# Reading a minibinder interface on a bacterial aminoacyl-tRNA deacylase

Target, a bacterial aminoacyl-tRNA deacylase: MVKDIFSILADLSIQYQRINHVPVYTSEQARALVPKTDAASAKNLFLKDKKGKNHYLLVFDDLKMVDFDRLSGQVGSTRLSLASPRRLDAFLGVDPGAVSLLALVNDPDQKVQLLMDLDLWNEEFLQVHPLVNSATLVVAMEDIKRFLQAVGHKVSLVEIT

Starting minibinder: SLTKEERKEVLFEFFKKAIGKDIEFFFDDENDNEIKIKITPKDVDEILKKSKNSDEFYEELAKVIEKKAKDHADDLEFIFLSLLMLALYYVGP

Structure prediction before any mutation:
Amino acid sequence: MVKDIFSILADLSIQYQRINHVPVYTSEQARALVPKTDAASAKNLFLKDKKGKNHYLLVFDDLKMVDFDRLSGQVGSTRLSLASPRRLDAFLGVDPGAVSLLALVNDPDQKVQLLMDLDLWNEEFLQVHPLVNSATLVVAMEDIKRFLQAVGHKVSLVEIT
Amino acid sequence: SLTKEERKEVLFEFFKKAIGKDIEFFFDDENDNEIKIKITPKDVDEILKKSKNSDEFYEELAKVIEKKAKDHADDLEFIFLSLLMLALYYVGP
């Protein structure tokens, strides 16, 4: 591991508000124990197509449920499904429970395609997990865009209803 | 990373919300074959009935997973992690 995520954010001059809290690992705990902010909250799903040739990170509003058939149609892929923990480790270098937009720092060859909920993309601020479950970062969407550009990932916008 | 205790609590919370529903998920074996596991509403009820806490829940879930794994008994930890990914979609932050 070359650098931790905070060193990477500092090197990229990404500004954020850090909120430290007890470990949270359910949405109920997060709602109860993480101080509320004006930032949108996101869920992250690591997906693959039917044959496992293509991998995707879906970042979407945590109040929504995903229709995978409809998502496949938007992406133009075969049926999408959750990718295995084996694939998650190989492509993003994180365990279940640590999946975050920020994990794209571990995909320098852009093997994972980023799918972003259009509703999140239009928010001013996003809550992201810094690859640990005891802190939450509030980051301006403008700085999220700078992060993605710096790590070389393109964004595909999707509608999640 | 989630600790083993945190993983048990996530799975326990997920099962409590899954009463009356099938839980279906896939894991990849070492040859990239997708293997489907189905946990029925009866399975969920039997596991939860015997479970007062997440440790007891995990012991009962393990018995059910082992039976359903059949020829994949060496993959049990990976099967649990695959189920954990599904659980985190539903009850994770």

The target site includes a loop bearing Y25, a nonpolar patch around L45, F60, M65 and F68, exposed prolines P85 and P96, and basic residues K48, R86 and R87. All structures and binding effects here are computed; none has been measured.

Each variant is compared with the working design, the best so far. Replacements always refer to the binder.

## Helix 4 and strand 1

What follows from S82G and L84E in helix 4?

Prediction: Affinity is far lower, and the starting sequence remains the working design. Binder S82 and L84 originally rest against target P85 and P96, respectively. The variant yields no reliable bound arrangement, so its contacts are unknown. Glycine may loosen the helix, and glutamate may suit a proline surface poorly.

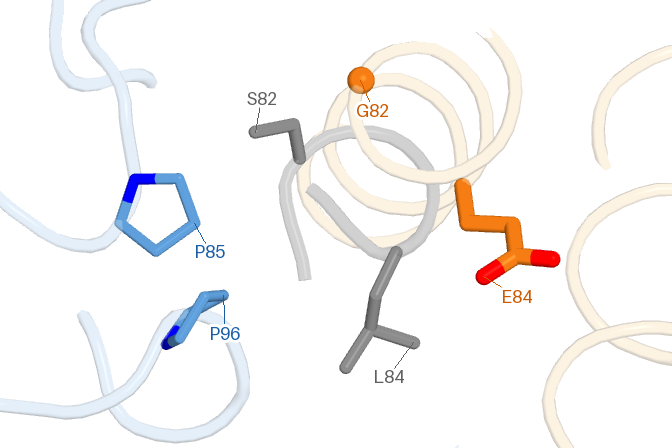
S82G and L84E near target P85 and P96, with old side chains gray, new ones orange and target residues blue. Dashes in these pictures mark polar contacts in a single prediction; the text goes by what most predictions agree on, which may be fewer bonds.

How do I19K in a loop and D28E in strand 1 fare?

Prediction: The effect is positive, and both replacements enter the working design. Binder position 19 makes no lasting target contact either way. Binder E28 keeps the aspartate's hydrogen bond to target S84 and salt bridge to R87, and adds a bridge to R86, as does binder D32. The longer acid plausibly reaches these arginines better, though I19K may contribute indirectly.

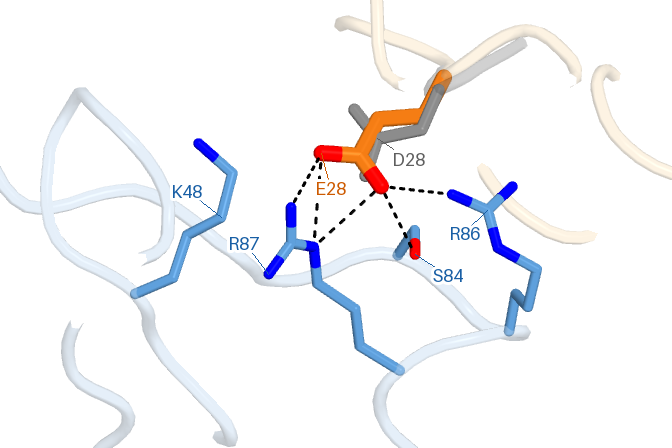
D28E with target K48, S84, R86 and R87.

What happens with F26K and F27Y in strand 1?

Prediction: Affinity rises, so both are carried forward. Neither phenylalanine engages the target consistently. Binder K26 hydrogen-bonds to target S81, despite lying near the positive K48, while binder Y27 only grazes target R86. Salt bridges also shift: target R86 trades binder E28 and D32 for D75, and D32 pairs with target R87. The gain cannot be assigned to one change.

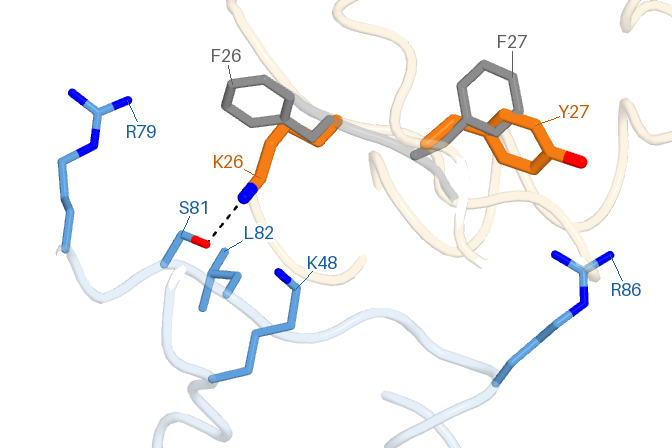
F26K and F27Y with target K48, R79, S81, L82 and R86.

## Helix 4 and its surroundings

What is the effect of E13D in helix 1 with Y89F in helix 4?

Prediction: It is negative, and the pair is dropped. Binder Y89 lies against target L45, F60, M65 and F68 and hydrogen-bonds to the backbone of V66. Phenylalanine lacks the hydroxyl, losing that bond along with the F60 contact, which is a likely cost. Binder D13, like the glutamate it replaces, stays near the similarly charged target E28.

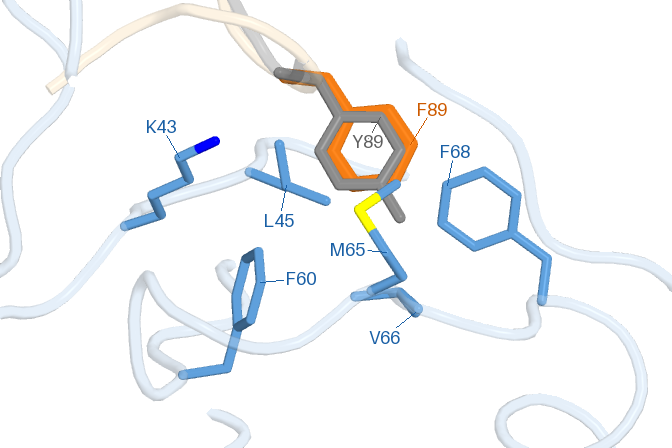
Y89F with target K43, L45, F60, M65, V66 and F68.

How does helix 4 respond to M85Y and Y89H?

Prediction: Affinity falls sharply; neither is kept. Binder M85 touches target P85, L88 and P96. Tyrosine retains only P96 of these, reaching instead to target L82 and F46, whose backbone it hydrogen-bonds. Binder H89 loses target F60, M65, F68 and the V66 hydrogen bond. The smaller, more polar ring probably fills the patch poorly, although the bulkier Y85 may share the blame.

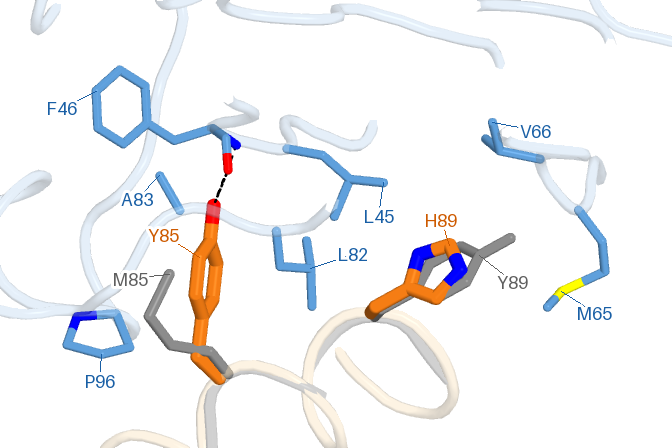
M85Y and Y89H with target L45, F46, M65, V66, L82, A83 and P96.

What comes of F78E in helix 4 and P93I at the C-terminus?

Prediction: Affinity is about the same, and the working design stands. Binder E78 barely reaches target P85 and R86, which the phenylalanine leans on. Binder I93 keeps proline's contacts with target Y25 and T26, adds V24, and forms a backbone hydrogen bond with Y25, perhaps using the amide hydrogen that proline lacks. A loss and a gain may cancel, or both may be minor.

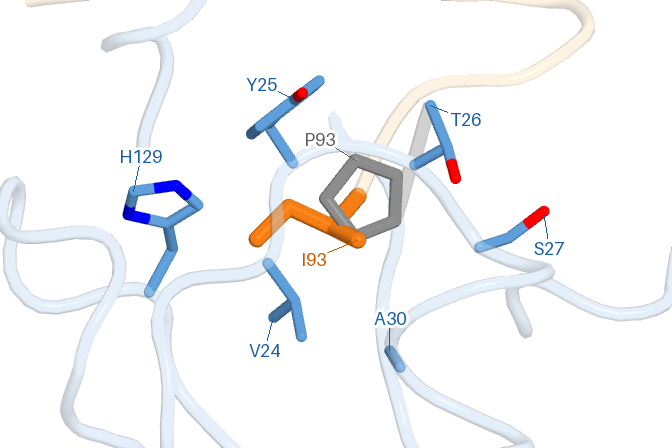
P93I with target V24, Y25, T26, S27, A30 and H129.

What happens when Y89F is paired with V91L?

Prediction: The effect is strongly negative, so both are discarded. Binder F89 lacks the hydrogen bond to target V66 and exchanges F60 and M65 for L82. Binder L91 keeps valine's backbone bond to target S27 and adds contact with T26, while binder L86 loses target L82. The larger leucine may shift the helix end, compounding the missing hydroxyl.

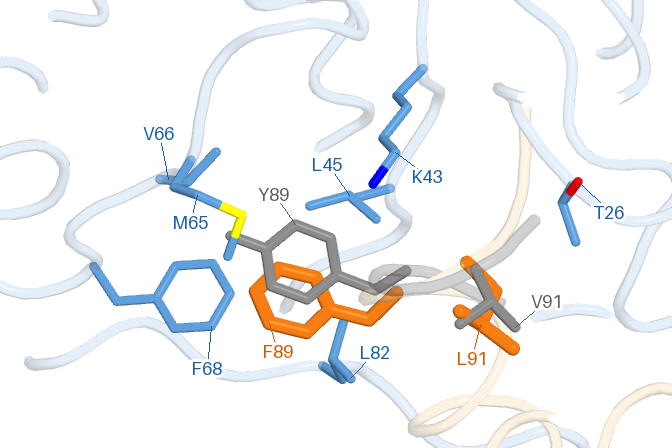
Y89F and V91L with target T26, K43, L45, M65, V66, F68 and L82.

How do L81T and Y89L in helix 4 compare?

Prediction: Affinity is much lower, and neither is adopted. Binder T81 retains leucine's contact with target P85 and adds P96, though binder F78 loses target P85 and R86. Binder L89 keeps just the L45 contact and backbone bond to K43 on the target. Being nonpolar seems insufficient here without tyrosine's reach and hydroxyl.

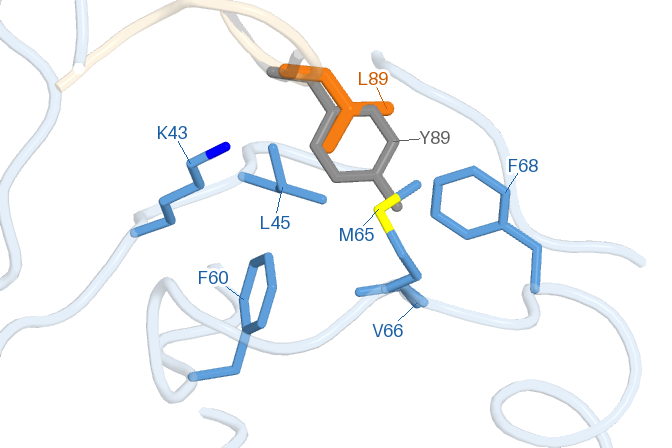
Y89L with target K43, L45, F60, M65, V66 and F68.

## Helix 1, the strands and helix 4

What do E6Q and E9I do in helix 1?

Prediction: Affinity barely changes, leaving the working design as it is. Binder Q6 preserves glutamate's contact with target Y25 and hydrogen bond to N133. Binder I9 gives up a hydrogen bond to target Y25 but still lies against it. Covering this tyrosine may matter more than carrying a charge.

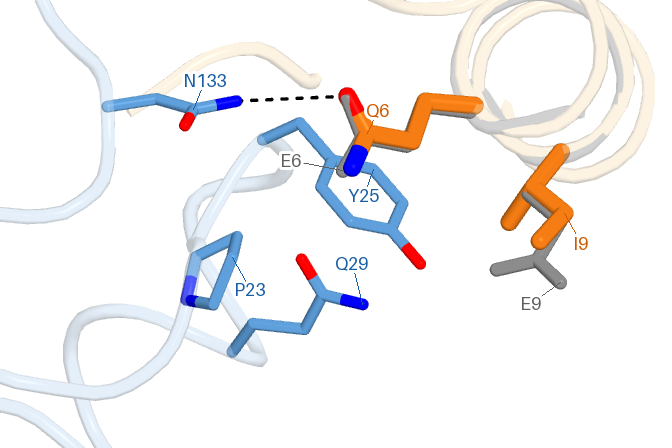
E6Q and E9I with target P23, Y25, Q29 and N133.

What results from E28Y in strand 1 with V91L in helix 4?

Prediction: A large drop in affinity rules out the pair. Binder Y28 touches target K48 and S84 but loses glutamate's hydrogen bond to S84 and salt bridge to R87. Binder K26 also loses its bond to target S81, and L91 again adds contact with target T26. Removing an acid from this basic surface is plausibly costly, but V91L may contribute too.

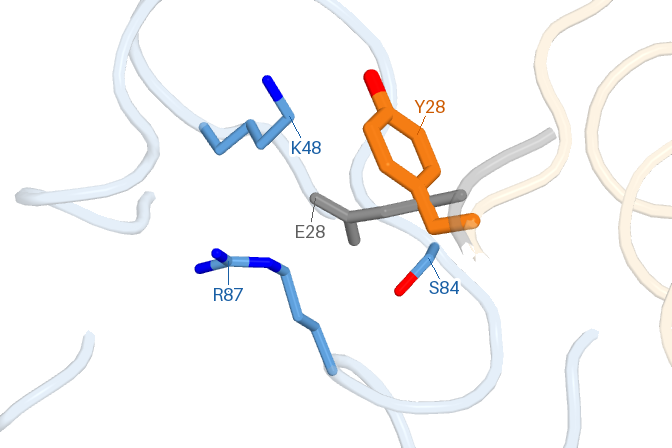
E28Y with target K48, S84 and R87.

What about E6Q together with F78D?

Prediction: The effect is roughly neutral, and nothing is carried forward. Binder Q6 still touches target Y25, this time without bonding to N133. Binder D78 leaves target P85 and R86 altogether, while binder E28 replaces D75 as the salt-bridge partner of R86. With both acids tolerated, the ring at binder position 78 appears dispensable.

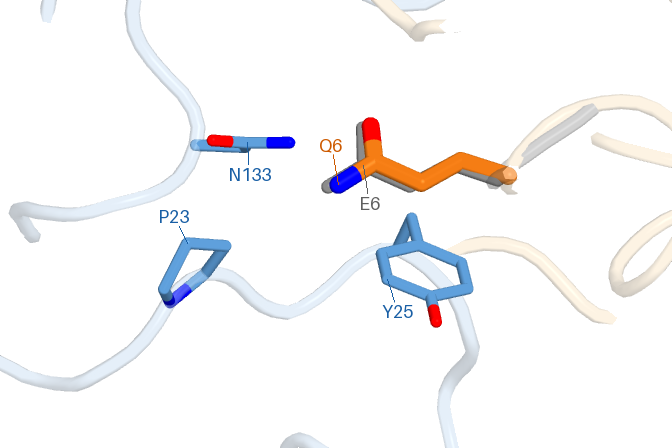
E6Q with target P23, Y25 and N133.

How do K26L and D32G in the strands fare?

Prediction: Affinity holds about level, so the working design stays. Binder L26 loses the hydrogen bond to target S81 but also removes a positive charge near K48. Binder G32 gives up the salt bridge to target R87. Neither bond seems essential, although reduced repulsion could offset their loss.

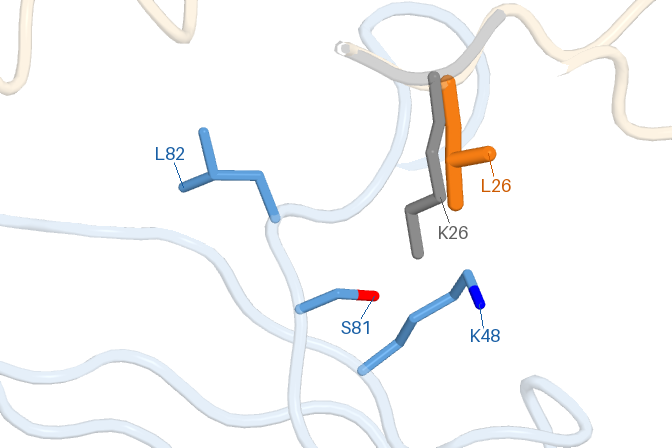
K26L with target K48, S81 and L82.

What follows from E13S in helix 1 and D29V in strand 1?

Prediction: Affinity is lower, and both are set aside. Binder S13 removes a negative charge near target E28 and brushes T26. Binder position 29 only skims target R86 as either residue, while binder F78 loses target P85. These contacts do not readily explain the decline.

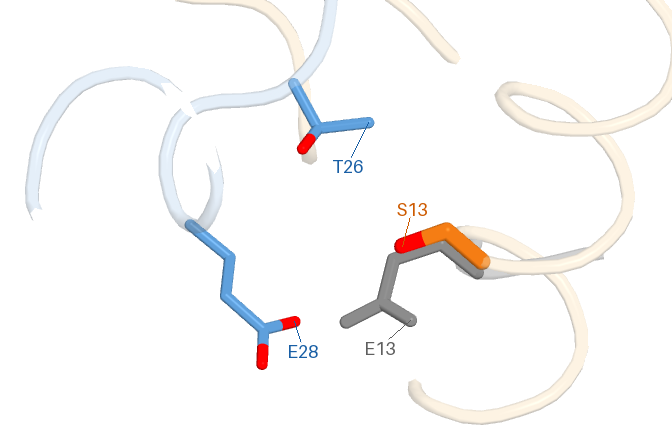
E13S with target T26 and E28.

What is the effect of E6D in helix 1 with E28R in strand 1?

Prediction: It is strongly negative; the pair is rejected. Binder D6 preserves the contacts with target Y25 and N133. Binder R28 loses the S84 hydrogen bond and R87 salt bridge, placing positive charge near target K48 and R87. Binder E34 also loses its bridge to target K48. Charge reversal is the likeliest cause.

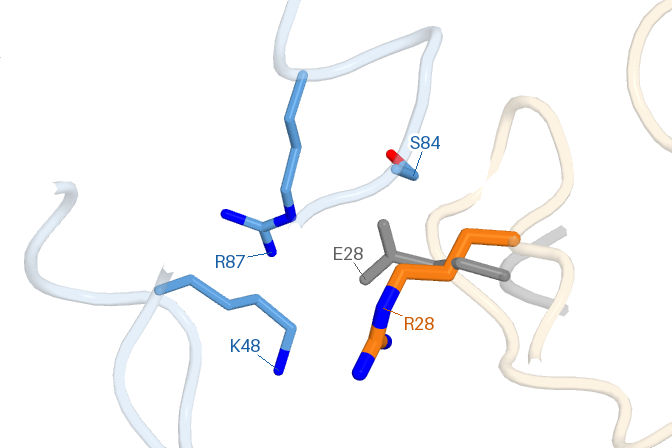
E28R with target K48, S84 and R87.

What happens with L88V and Y89R in helix 4?

Prediction: The effect is negative, and the working design is retained. Binder V88 touches target G97 in place of P96. Binder R89 keeps the hydrogen bond to target V66 and contacts with L45 and F68, but loses F60 and M65. Arginine seems to mimic tyrosine's reach without its full nonpolar fit, though the shorter V88 may also matter.

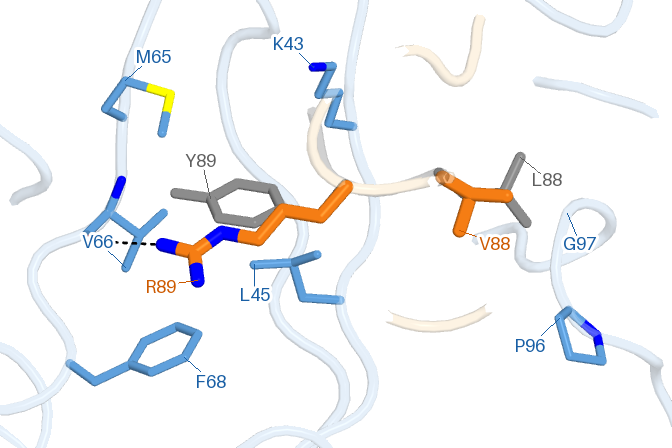
Y89R and L88V with target K43, L45, M65, V66, F68, P96 and G97.

## The whole interface

The best design carries I19K, F26K, F27Y and D28E. Its predicted affinity is higher than the starting design's, and its interface is modelled with confidence.

Final sequence: SLTKEERKEVLFEFFKKAKGKDIEFKYEDENDNEIKIKITPKDVDEILKKSKNSDEFYEELAKVIEKKAKDHADDLEFIFLSLLMLALYYVGP

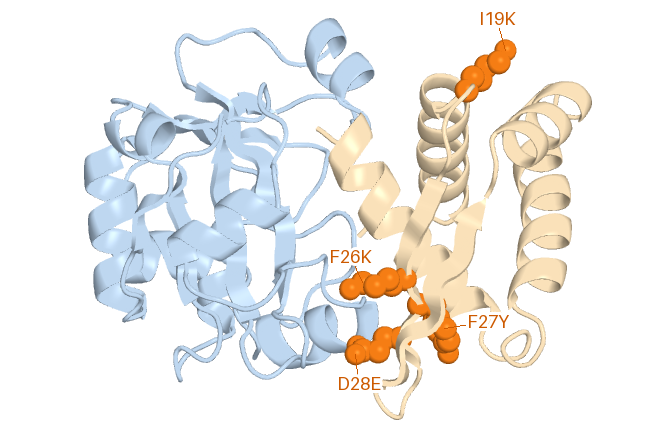
The final complex, with the target pale blue, the binder pale orange and side chains that differ from the start as orange spheres.

Because replacements come in pairs, preferences at single positions are inferences. The predictions favor tyrosine at binder position 89, covering target L45, F60, M65 and F68 while hydrogen-bonding to the V66 backbone. Every variant replacing it has lower predicted affinity. They also favor keeping binder L81, L84, M85 and L88 as a nonpolar face over target P85 and P96, along with S82 and the compact V91.

At binder position 28, the predictions favor an acid, with glutamate reaching target S84 and R87. Binder positions 6, 9, 26, 32, 78 and 93 appear more forgiving. The changes to avoid are a positive or aromatic side chain at 28, leucine at 91, glycine at 82 combined with an acid at 84, and loss of tyrosine's ring or hydroxyl at 89.